Q: The target is integrase from Enterobacterales, possibly just one domain of it; enzymes of this family splice mobile DNA into chromosomes. The binder is a 63-residue minibinder. The sequences are these.
Target: MSLTDAKIRTLKPSDKPFKVSDSHGLYLLVKPGGSRHWYLKYRINGKESRIALGAYPAVSLTDARQQREGVRKMLALNINPVQQRAAERGSRTPDKVFKNVALAWHKSNRNGRRTPLTVCLPA
Starting binder: GPDADLNFSDEELEQMSLMRLLRVFNRAEARGNVRMFARTARTIMRMLERPDFPPPGAAADAQ

Predicted starting complex, target first:
């Protein structure tokens, strides 16, 4: 199921475009003209969407995977749309993204010298 | 200083590609720059929520 550079190099164009999947919504679109473009399929607010990540090989398999992981991290930070709407009703500010980002920063930075507990308590 | 490569305006962030935004996001995280981490995360989320992203014009992308 996972791609390799060797597998990508052996792909031959067809008379119609086709997709070759890596994992977690990342795929390579091979068009009849021979162009190969990375796309990432994802869901946000219940809606499926996709984003172009660039052309292979200028965007390598490693680059595309890194972009996928970055997008997955972003979406994970905003994992509860019902909780987000409740917070917006109560605060009238769209700072839930900031709270989620600050929490993720705290988890990523827990080997830090100072504990930034006060940073995680927005007004 | 070491955060000179994180000193971007909102306008500059809005003009960045997804790849560049993710690089800035990861750099801000690694350096503990909470402000830029949050700002880049918001910018990325707005990009992912756009109705016309990726750009229109590909025949296979008509809803």
């Amino acid at each position: 199921m996972s791609l390799t550079d060797a597998k990508i190099r052996t792909l031959k164009p067809s008379d119609k475009p086709f997709k070759v999947s890596d994992s977690h919504g990342l795929y390579l679109l091979v068009k009849p003209g021979g162009s190969r473009h990375w796309y990432l399929k994802y869901r946000i607010n219940g809606k499926e969407s996709r984003i172009a990540l660039g052309a292979y090989p200028a965007v390598s398999l490693t680059d595309a995977r890194q972009q996928r992981e970055g997008v997955r991290k972003m979406l994970a930070l905003n994992i509860n749309p019902v909780q987000q709407r409740a917070a917006e009703r109560g605060s009238r500010t769209p700072d839930k993204v900031f709270k989620n980002v600050a929490l993720a920063w705290h988890k990523s930075n827990r080997n830090g010298r100072r504990t930034p507990l006060t940073v995680c308590l927005p007004a | 200083g070491p955060d000179a490569d994180l000193n971007f305006s909102d306008e500059e962030l809005e003009q960045m590609s997804l790849m560049r935004l993710l690089r800035v996001f990861n750099r801000a995280e690694a350096r503990g720059n909470v402000r830029m981490f949050a700002r880049t995360a918001r910018t990325i989320m707005r990009m992912l929520e756009r109705p016309d992203f990726p750009p229109p014009g590909a025949a296979a992308d008509a809803q």
What does the binding site look like?

A: It is mostly greasy, with charges around it. One target helix contributes Asp63, Gln67, Gly70, Val71, Lys73, Met74 and Asn78; another contributes Val97, Phe98, Val101, Ala102 and Trp105. Beside them lie strands carrying Tyr42, Ile44, Arg50 and Ile51. The binder covers this surface with its helices 2 and 3 and the loop that follows. Every structure here is a computed model, and every effect described is read from a structure prediction model's interface score, not from an experiment.

Q: Start with Phe25 to Gly. Phe25 sits on binder helix 2 and lies against the target's Met74. What happens?

A: The predicted affinity falls sharply, and the starting design remains the incumbent. The model no longer settles on a reliable placement for the variant, so there are no new contacts to read. Glycine has no side chain, so the likely cause is the loss of the large greasy group that covers Met74.

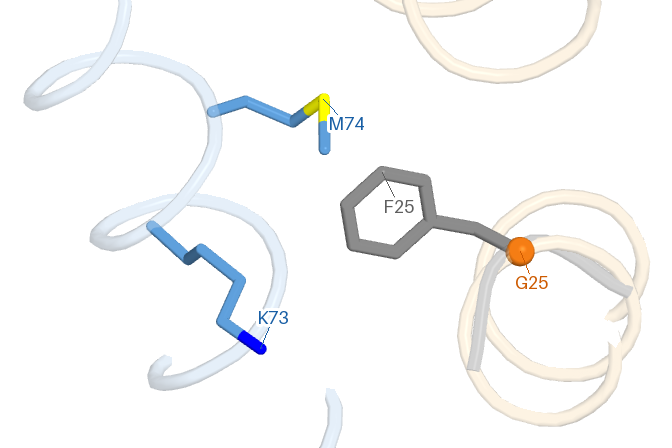
Close-up of Phe25 to Gly, with the old side chain in gray, the new residue in orange and the target's Lys73 and Met74 in blue, the variant laid onto the earlier design's pose. Each close-up shows one of several predicted models, with close polar atoms joined by dashes; the text counts only contacts that most of the models share.

Q: Next, a pair on helix 2: Leu18 to Met and Leu22 to Ile. Leu18 touches the target's Ile51 and Val71, while Leu22 touches Gln67 and Gly70.

A: This variant is inferior by the score, and the incumbent stays. Neither new side chain has a dependable modelled position. Both mutations keep the surface greasy and similar in size, so lost hydrophobicity is not an obvious explanation. The contacts leave the cause open, and the two changes cannot be separated.

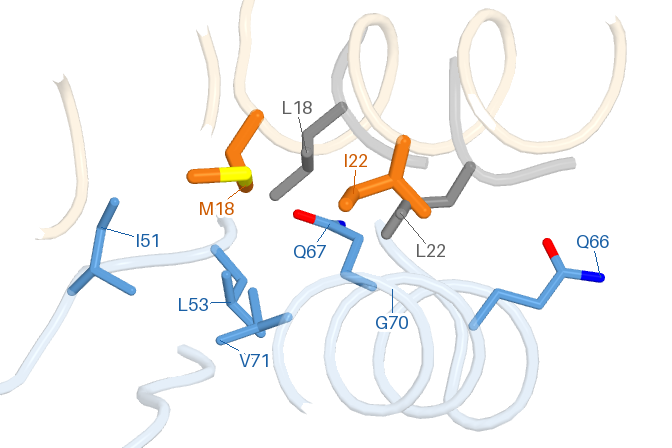
Close-up of Leu18 to Met and Leu22 to Ile near the target's Ile51, Leu53, Gln66, Gln67, Gly70 and Val71.

Q: Now Leu48 to Lys with Asp61 to Asn. Leu48, on helix 3, packs against the target's Tyr42 and Val71, and its backbone hydrogen-bonds to Tyr42. Asp61, in the closing loop, forms a salt bridge with the target's Arg50.

A: It is expected to be a much weaker binder, so the incumbent is unchanged. No trustworthy interface is modelled. Lysine brings a charge to a greasy spot, and asparagine gives up the charge that pairs with Arg50. Either could plausibly hurt, and this variant doesn't say which does.

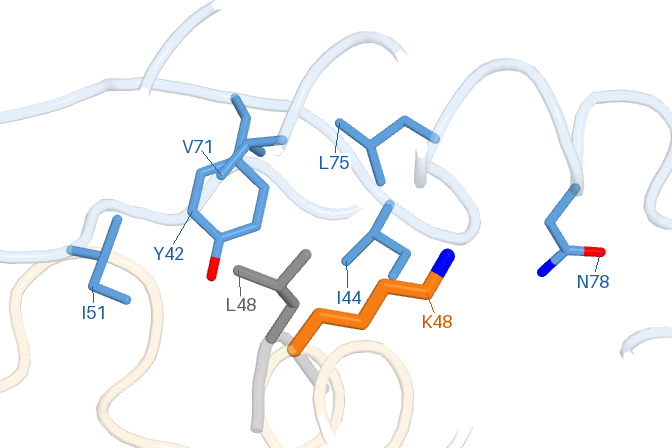
Close-up of Leu48 to Lys near the target's Tyr42, Ile44, Ile51, Val71, Leu75 and Asn78, the variant laid onto the earlier design's pose.

Q: Take Leu18 to Lys by itself. The leucine still covers the target's Ile51 and Val71.

A: The modelled interaction gets far weaker, and the incumbent holds. The prediction gives no firm position for Lys18. With only one mutation, the effect belongs to this position: a positive charge probably pays a heavy price beside two greasy residues that offer it no partner.

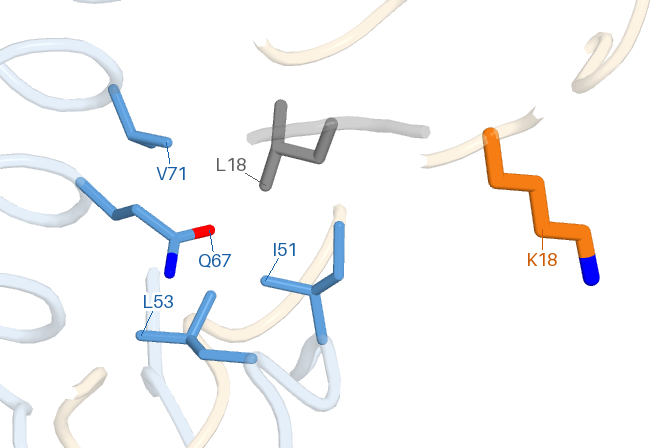
Close-up of Leu18 to Lys near the target's Ile51, Leu53, Gln67 and Val71, the variant laid onto the earlier design's pose.

Q: What about Leu48 to Tyr, also alone? Leu48 has its packing on the target's Tyr42 and Val71, plus the backbone hydrogen bond to Tyr42.

A: The variant ranks lower, though not drastically so, and the incumbent stays. Its contacts can't be read with confidence. Tyrosine is uncharged and partly greasy, but it is bulkier than leucine and carries a polar hydroxyl, so a poor fit in this spot is a reasonable inference.

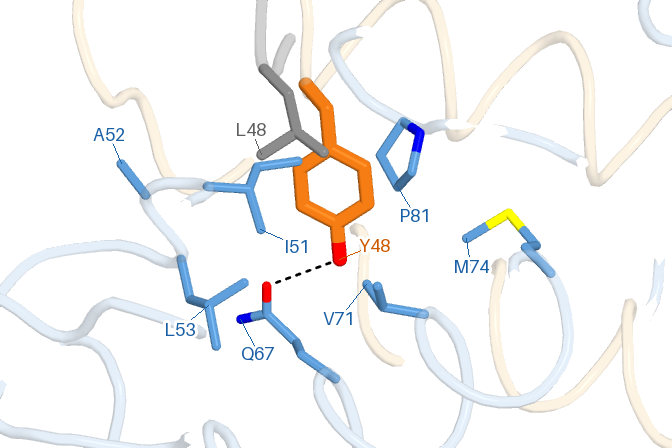
Close-up of Leu48 to Tyr near the target's Ile51, Ala52, Leu53, Gln67, Val71, Met74 and Pro81.

Q: Then Leu22 to Lys together with Ile44 to Val. Leu22 rests on the target's Gln67 and Gly70; Ile44, on helix 3, rests on Met74.

A: Predicted affinity drops by a large margin, leaving the incumbent in place. Neither replacement is placed reliably. Isoleucine to valine trims only a little greasy bulk, whereas leucine to lysine adds a charge, so the lysine looks the likelier problem. That remains a suspicion, since the mutations come together.

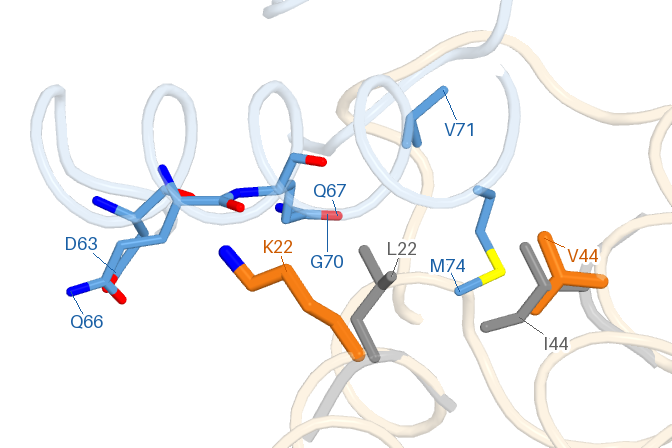
Close-up of Leu22 to Lys and Ile44 to Val near the target's Asp63, Gln66, Gln67, Gly70, Val71 and Met74, the variant laid onto the earlier design's pose.

Q: Now two changes on helix 3, Val34 to Phe and Phe37 to Tyr. Val34 touches the target's Phe98 and Trp105, and Phe37 touches Val101 and Trp105.

A: This variant is superior by the score and becomes the incumbent, so both mutations are carried forward. Phe34 now reaches the target's Val101, Ala102, Trp105 and Cys120, while Tyr37 keeps Val101 and Trp105. The pose shifts, and the binder's Arg42 gains packing on Phe98. A larger aromatic at position 34 probably covers more of this greasy surface, but the pair shares the credit.

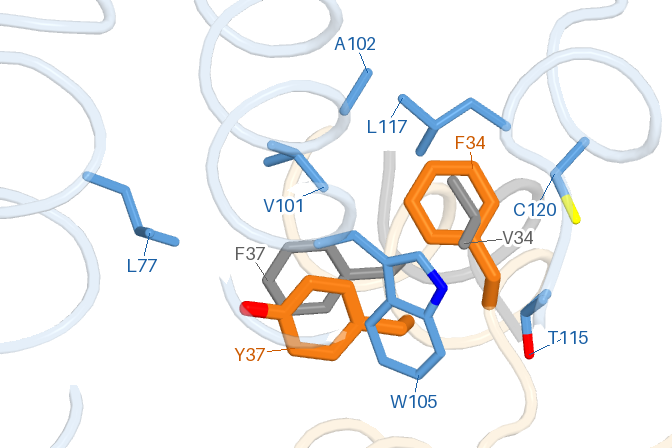
Close-up of Val34 to Phe and Phe37 to Tyr near the target's Leu77, Val101, Ala102, Trp105, Thr115, Leu117 and Cys120.

Q: On this incumbent, try Phe25 to Ile with Asp61 to Phe. Phe25 packs against the target's Lys73 and Met74. Asp61 now makes only marginal contact with Lys19, Tyr27 and Arg50.

A: It ranks much lower, and the incumbent is kept. The model finds no dependable interface for either new residue. Isoleucine is greasy but smaller than phenylalanine and not aromatic, while Phe61 replaces a negative charge near positive ones. Both are possible causes, and the variant cannot divide the blame.

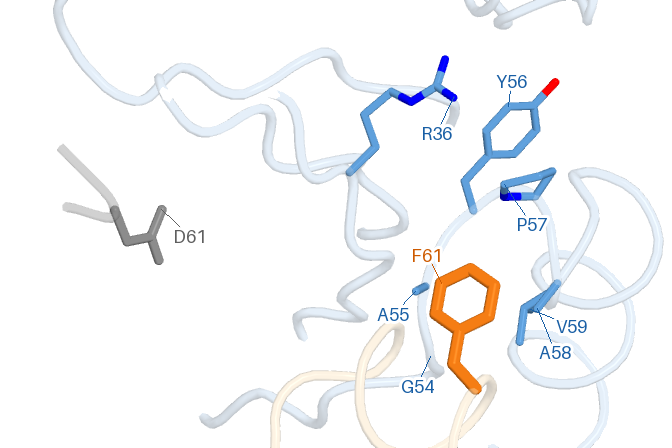
Close-up of Asp61 to Phe near the target's Arg36, Gly54, Ala55, Tyr56, Pro57, Ala58 and Val59, the variant laid onto the earlier design's pose.

Q: Consider Phe34 to Val, which restores the original residue there, with Ala58 to Gly in the closing loop. Phe34 touches the target's Val101, Ala102, Trp105 and Cys120; Ala58 has no steady contact.

A: The modelled interaction gets weaker, so Phe34 stays in the incumbent. Val34 keeps only Trp105. The pose moves too: the binder's Met19 gains Val59, but Arg42 loses Phe98 and Leu48 loses Ile51. The smaller side chain likely covers less of the target. Gly58 touches nothing steadily, though its share in the result isn't isolated.

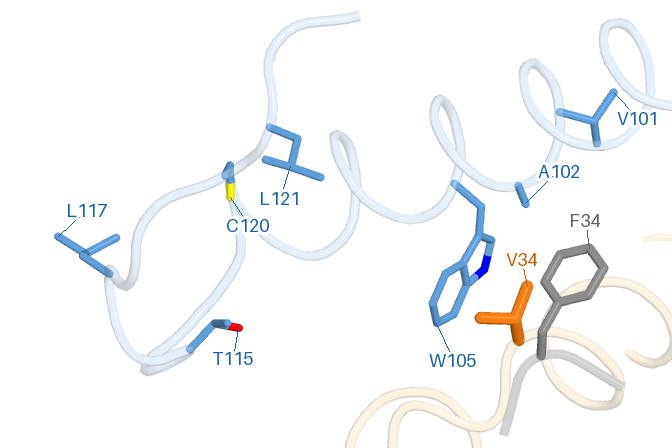
Close-up of Phe34 to Val near the target's Val101, Ala102, Trp105, Thr115, Leu117, Cys120 and Leu121.

Q: And Arg31 to Asn? Arg31 is on helix 2 and has no steady contact with the target.

A: Predicted affinity is essentially unchanged, and the incumbent stays. Asn31 makes no steady contact either. Arg42 loses its packing on the target's Phe98, apparently at little cost. Position 31 seems to lie outside the working interface, so trading its charge for a neutral polar group matters little.

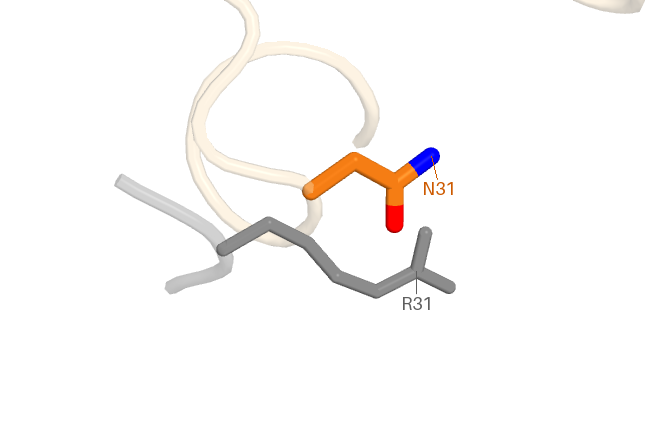
Close-up of Arg31 to Asn, with no target residue close enough to be drawn.

Q: Next, Glu29 to Leu with Asp61 to Gln. Glu29, on helix 2, forms a salt bridge with the target's Lys73, and Asp61 has its marginal contacts with Lys19, Tyr27 and Arg50.

A: The variant is expected to be a far weaker binder; the incumbent remains. Leu29 packs on the target's Ala102 and Trp105, and Gln61 only grazes Tyr39. The pose shifts: Phe25 swaps Lys73 for Trp105, Phe34 trades Ala102 and Trp105 for Pro94, and Arg42 pairs with Glu88. The new greasy contacts don't appear to repay the lost charge pairing with Lys73, although the change at 61 may contribute.

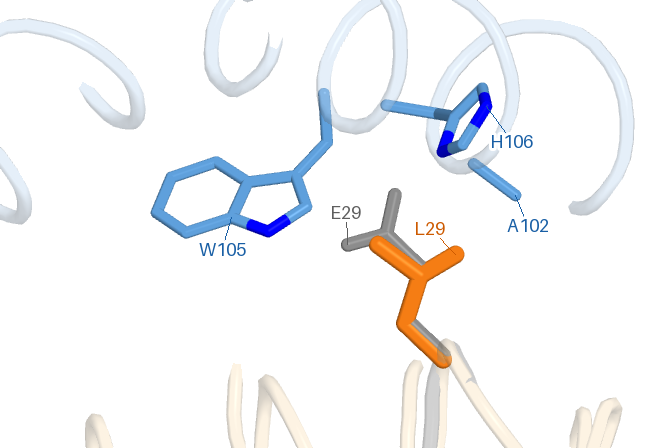
Close-up of Glu29 to Leu near the target's Ala102, Trp105 and His106, the old binder laid onto the new pose.

Q: Does Glu29 to Asp behave differently? It keeps the negative charge opposite the target's Lys73.

A: It still scores below the incumbent, which is kept, but the loss is less severe. Asp29 makes only slight contact with Lys73. In the shifted pose, Phe34 loses Trp105, Tyr37 loses Val101 and Arg42 loses Phe98. Aspartate is shorter than glutamate, so it probably can't reach Lys73 as well.

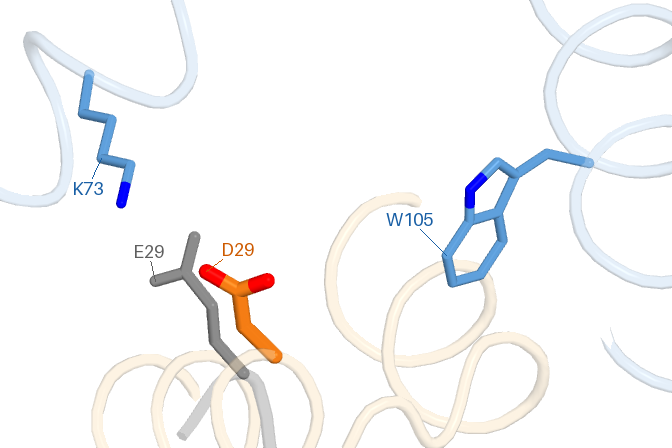
Close-up of Glu29 to Asp near the target's Lys73 and Trp105.

Q: Return to Leu48, this time to Trp. In the incumbent, the leucine packs on the target's Tyr42, Ile51, Val71 and Leu75, and its backbone hydrogen-bonds to Tyr42.

A: Predicted affinity falls steeply, and the incumbent stands. No reliable set of contacts emerges for Trp48. Tryptophan is greasy enough for the neighborhood but much larger than leucine, so excess bulk is the likeliest reason.

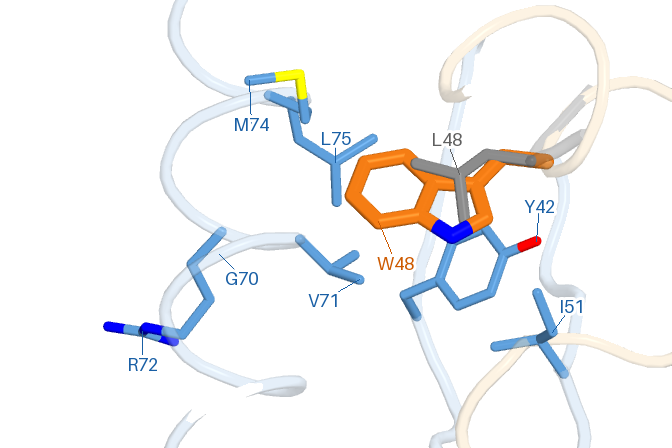
Close-up of Leu48 to Trp near the target's Tyr42, Ile51, Gly70, Val71, Arg72, Met74 and Leu75, the variant laid onto the earlier design's pose.

Q: How about Gln63 to Asp, at the very end of the chain? Gln63 has no steady target contact.

A: The score barely distinguishes the two designs, and the incumbent is retained. Asp63 of the binder also lacks a steady contact. A charge added at this free end seems to find nothing on the target to help or harm it.

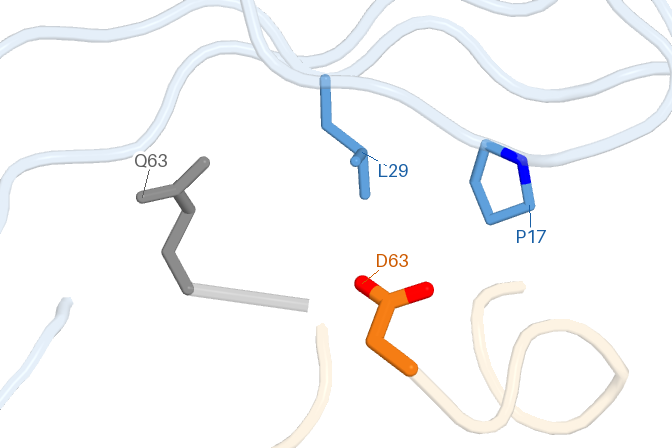
Close-up of Gln63 to Asp near the target's Pro17 and Leu29, the old binder laid onto the new pose.

Q: Now Met47 to Arg. Met47 is on helix 3 and packs on the target's Ile51.

A: This variant ranks higher and becomes the incumbent, carrying Arg47 forward. Yet Arg47 has only a light touch on Ile51, and in the shifted pose Leu18 loses Val71. The listed contacts therefore don't explain the gain. One possibility is that this position is exposed enough to water to favor a charged side chain over a greasy one.

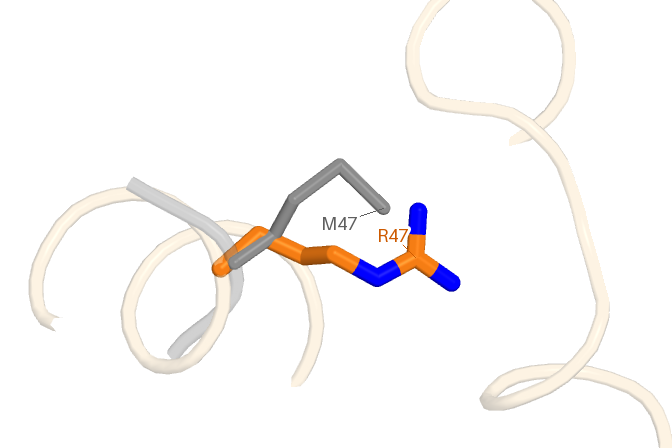
Close-up of Met47 to Arg, the old binder laid onto the new pose, with no target residue close enough to be drawn.

Q: Then Phe53 to Glu, in the loop after helix 3. Phe53 packs on the target's Ile51 in the starting design, but has no steady contact in the incumbent.

A: The modelled interaction gets stronger, so Glu53 joins the incumbent. It makes no steady target contact itself, and Ala41 loses its packing on Met74, so no new contact accounts for the improvement. A greasy ring without a steady partner may simply be less suitable here than a charged, water-friendly side chain.

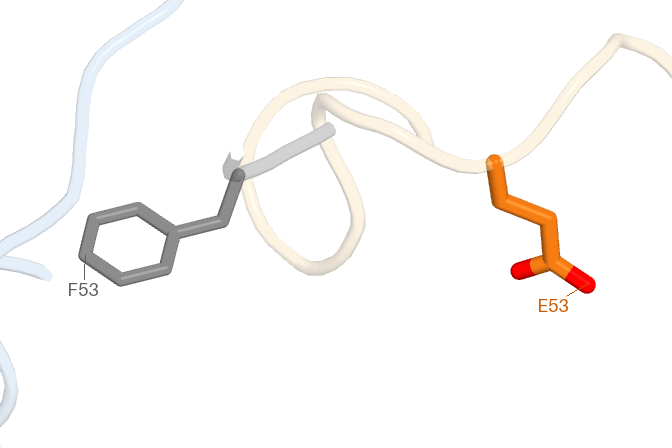
Close-up of Phe53 to Glu, the old binder laid onto the new pose, with no target residue close enough to be drawn.

Q: With that incumbent, try Glu29 to Trp and Tyr37 to Phe. Glu29 has its salt bridge with the target's Lys73; Tyr37 packs on Val101 and Trp105.

A: The variant is heavily disfavored by the score, and the incumbent remains. Trp29 packs on the target's Ala102, Trp105 and His106, while Phe37 moves to Phe98. As the pose shifts, Phe34 loses Trp105 and Met45 loses Val97. Losing the negative charge opposite Lys73 is a likely factor, but the effect of Phe37 is not separated.

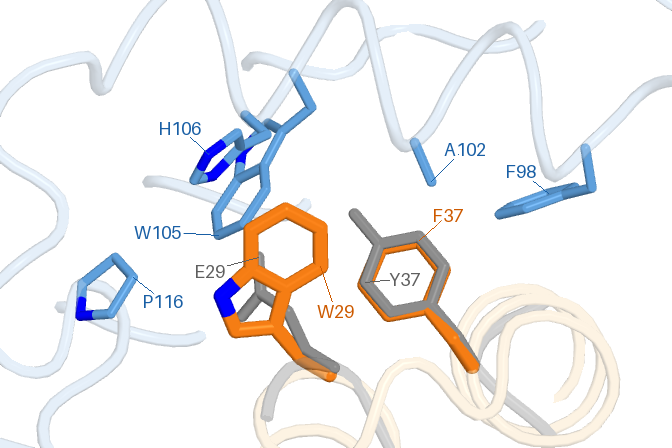
Close-up of Glu29 to Trp and Tyr37 to Phe near the target's Phe98, Ala102, Trp105, His106 and Pro116, the old binder laid onto the new pose.

Q: Pair Tyr37 to Phe with Ala28 to Pro instead. Ala28, on helix 2, only grazes the target's Trp105, and Tyr37 still packs on Val101 and Trp105.

A: Predicted affinity again falls a long way, and the incumbent is unchanged. Neither new residue has a dependable placement. Proline tends to disrupt helices, which makes it the prime suspect, but Phe37 cannot be cleared because it is never tested alone.

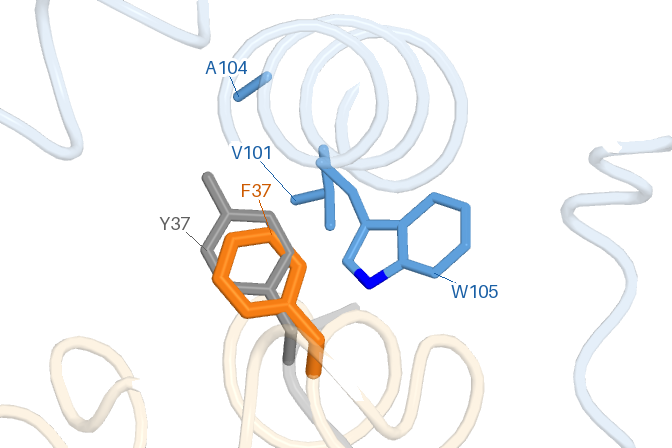
Close-up of Tyr37 to Phe near the target's Val101, Ala104 and Trp105.

Q: What does Leu22 to Ala do on its own? Leu22 packs on the target's Gln67 and Gly70.

A: It is predicted to bind much more weakly, so the incumbent keeps its leucine. No confident contacts remain to be read for Ala22. Alanine is still nonpolar but much smaller, so the spot appears to need leucine's bulk, not merely an uncharged side chain.

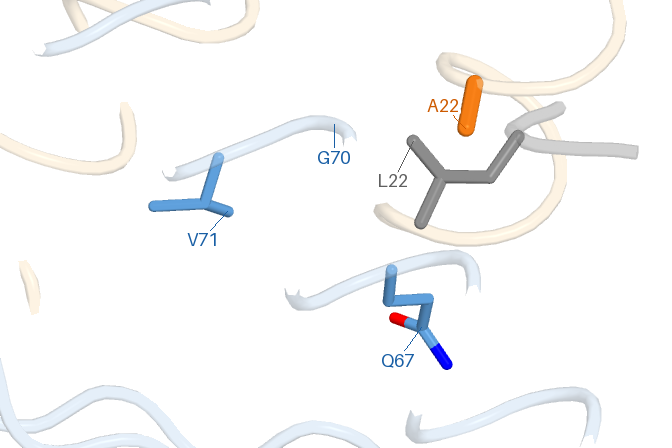
Close-up of Leu22 to Ala near the target's Gln67, Gly70 and Val71.

Q: Which design stands as the overall best, and how does it compare with the start?

A: It is the incumbent carrying Val34 to Phe, Phe37 to Tyr, Met47 to Arg and Phe53 to Glu. It ranks far above the starting design by the score, and its interface is modelled with confidence.
Final binder: GPDADLNFSDEELEQMSLMRLLRVFNRAEARGNFRMYARTARTIMRRLERPDEPPPGAAADAQ

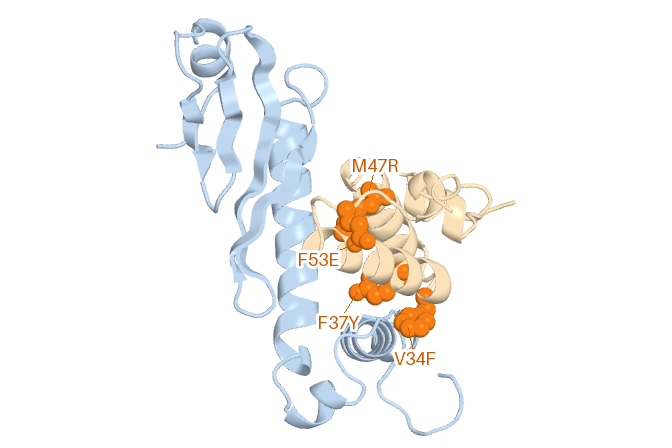
The whole final complex, with the target in pale blue, the binder in pale orange and the side chains that differ from the start as orange spheres.

Q: So what does this target want from a binder?

A: The predictions favor a greasy core with one well-placed negative charge. Leucine is the best residue tried at 18, 22 and 48, covering the target's Ile51, the Gln67 and Gly70 area, and the patch around Tyr42 and Val71. Lysine alone at 18, alanine alone at 22, and tyrosine or tryptophan alone at 48 all score worse, so charge, lost bulk and excess bulk are each worth avoiding where they were tested.

Phenylalanine is favored at 25, against Lys73 and Met74; glycine alone costs a great deal there, while isoleucine is tested only alongside another change. At 29, glutamate suits Lys73. Aspartate keeps the charge but scores lower, and the greasy replacements fare much worse, though always in company. Near Val101, Ala102 and Trp105, the pairing of Phe34 with Tyr37 is favored, without proof of how much each contributes.

Away from that core, arginine at 47 and glutamate at 53 improve the score, for reasons the contacts don't show. Positions 31 and 63 tolerate the one change tried at each. Asp61 is best left alone for now: every variant that alters it scores far worse, but always with a second mutation. Proline within helix 2 also looks risky, with the same caveat.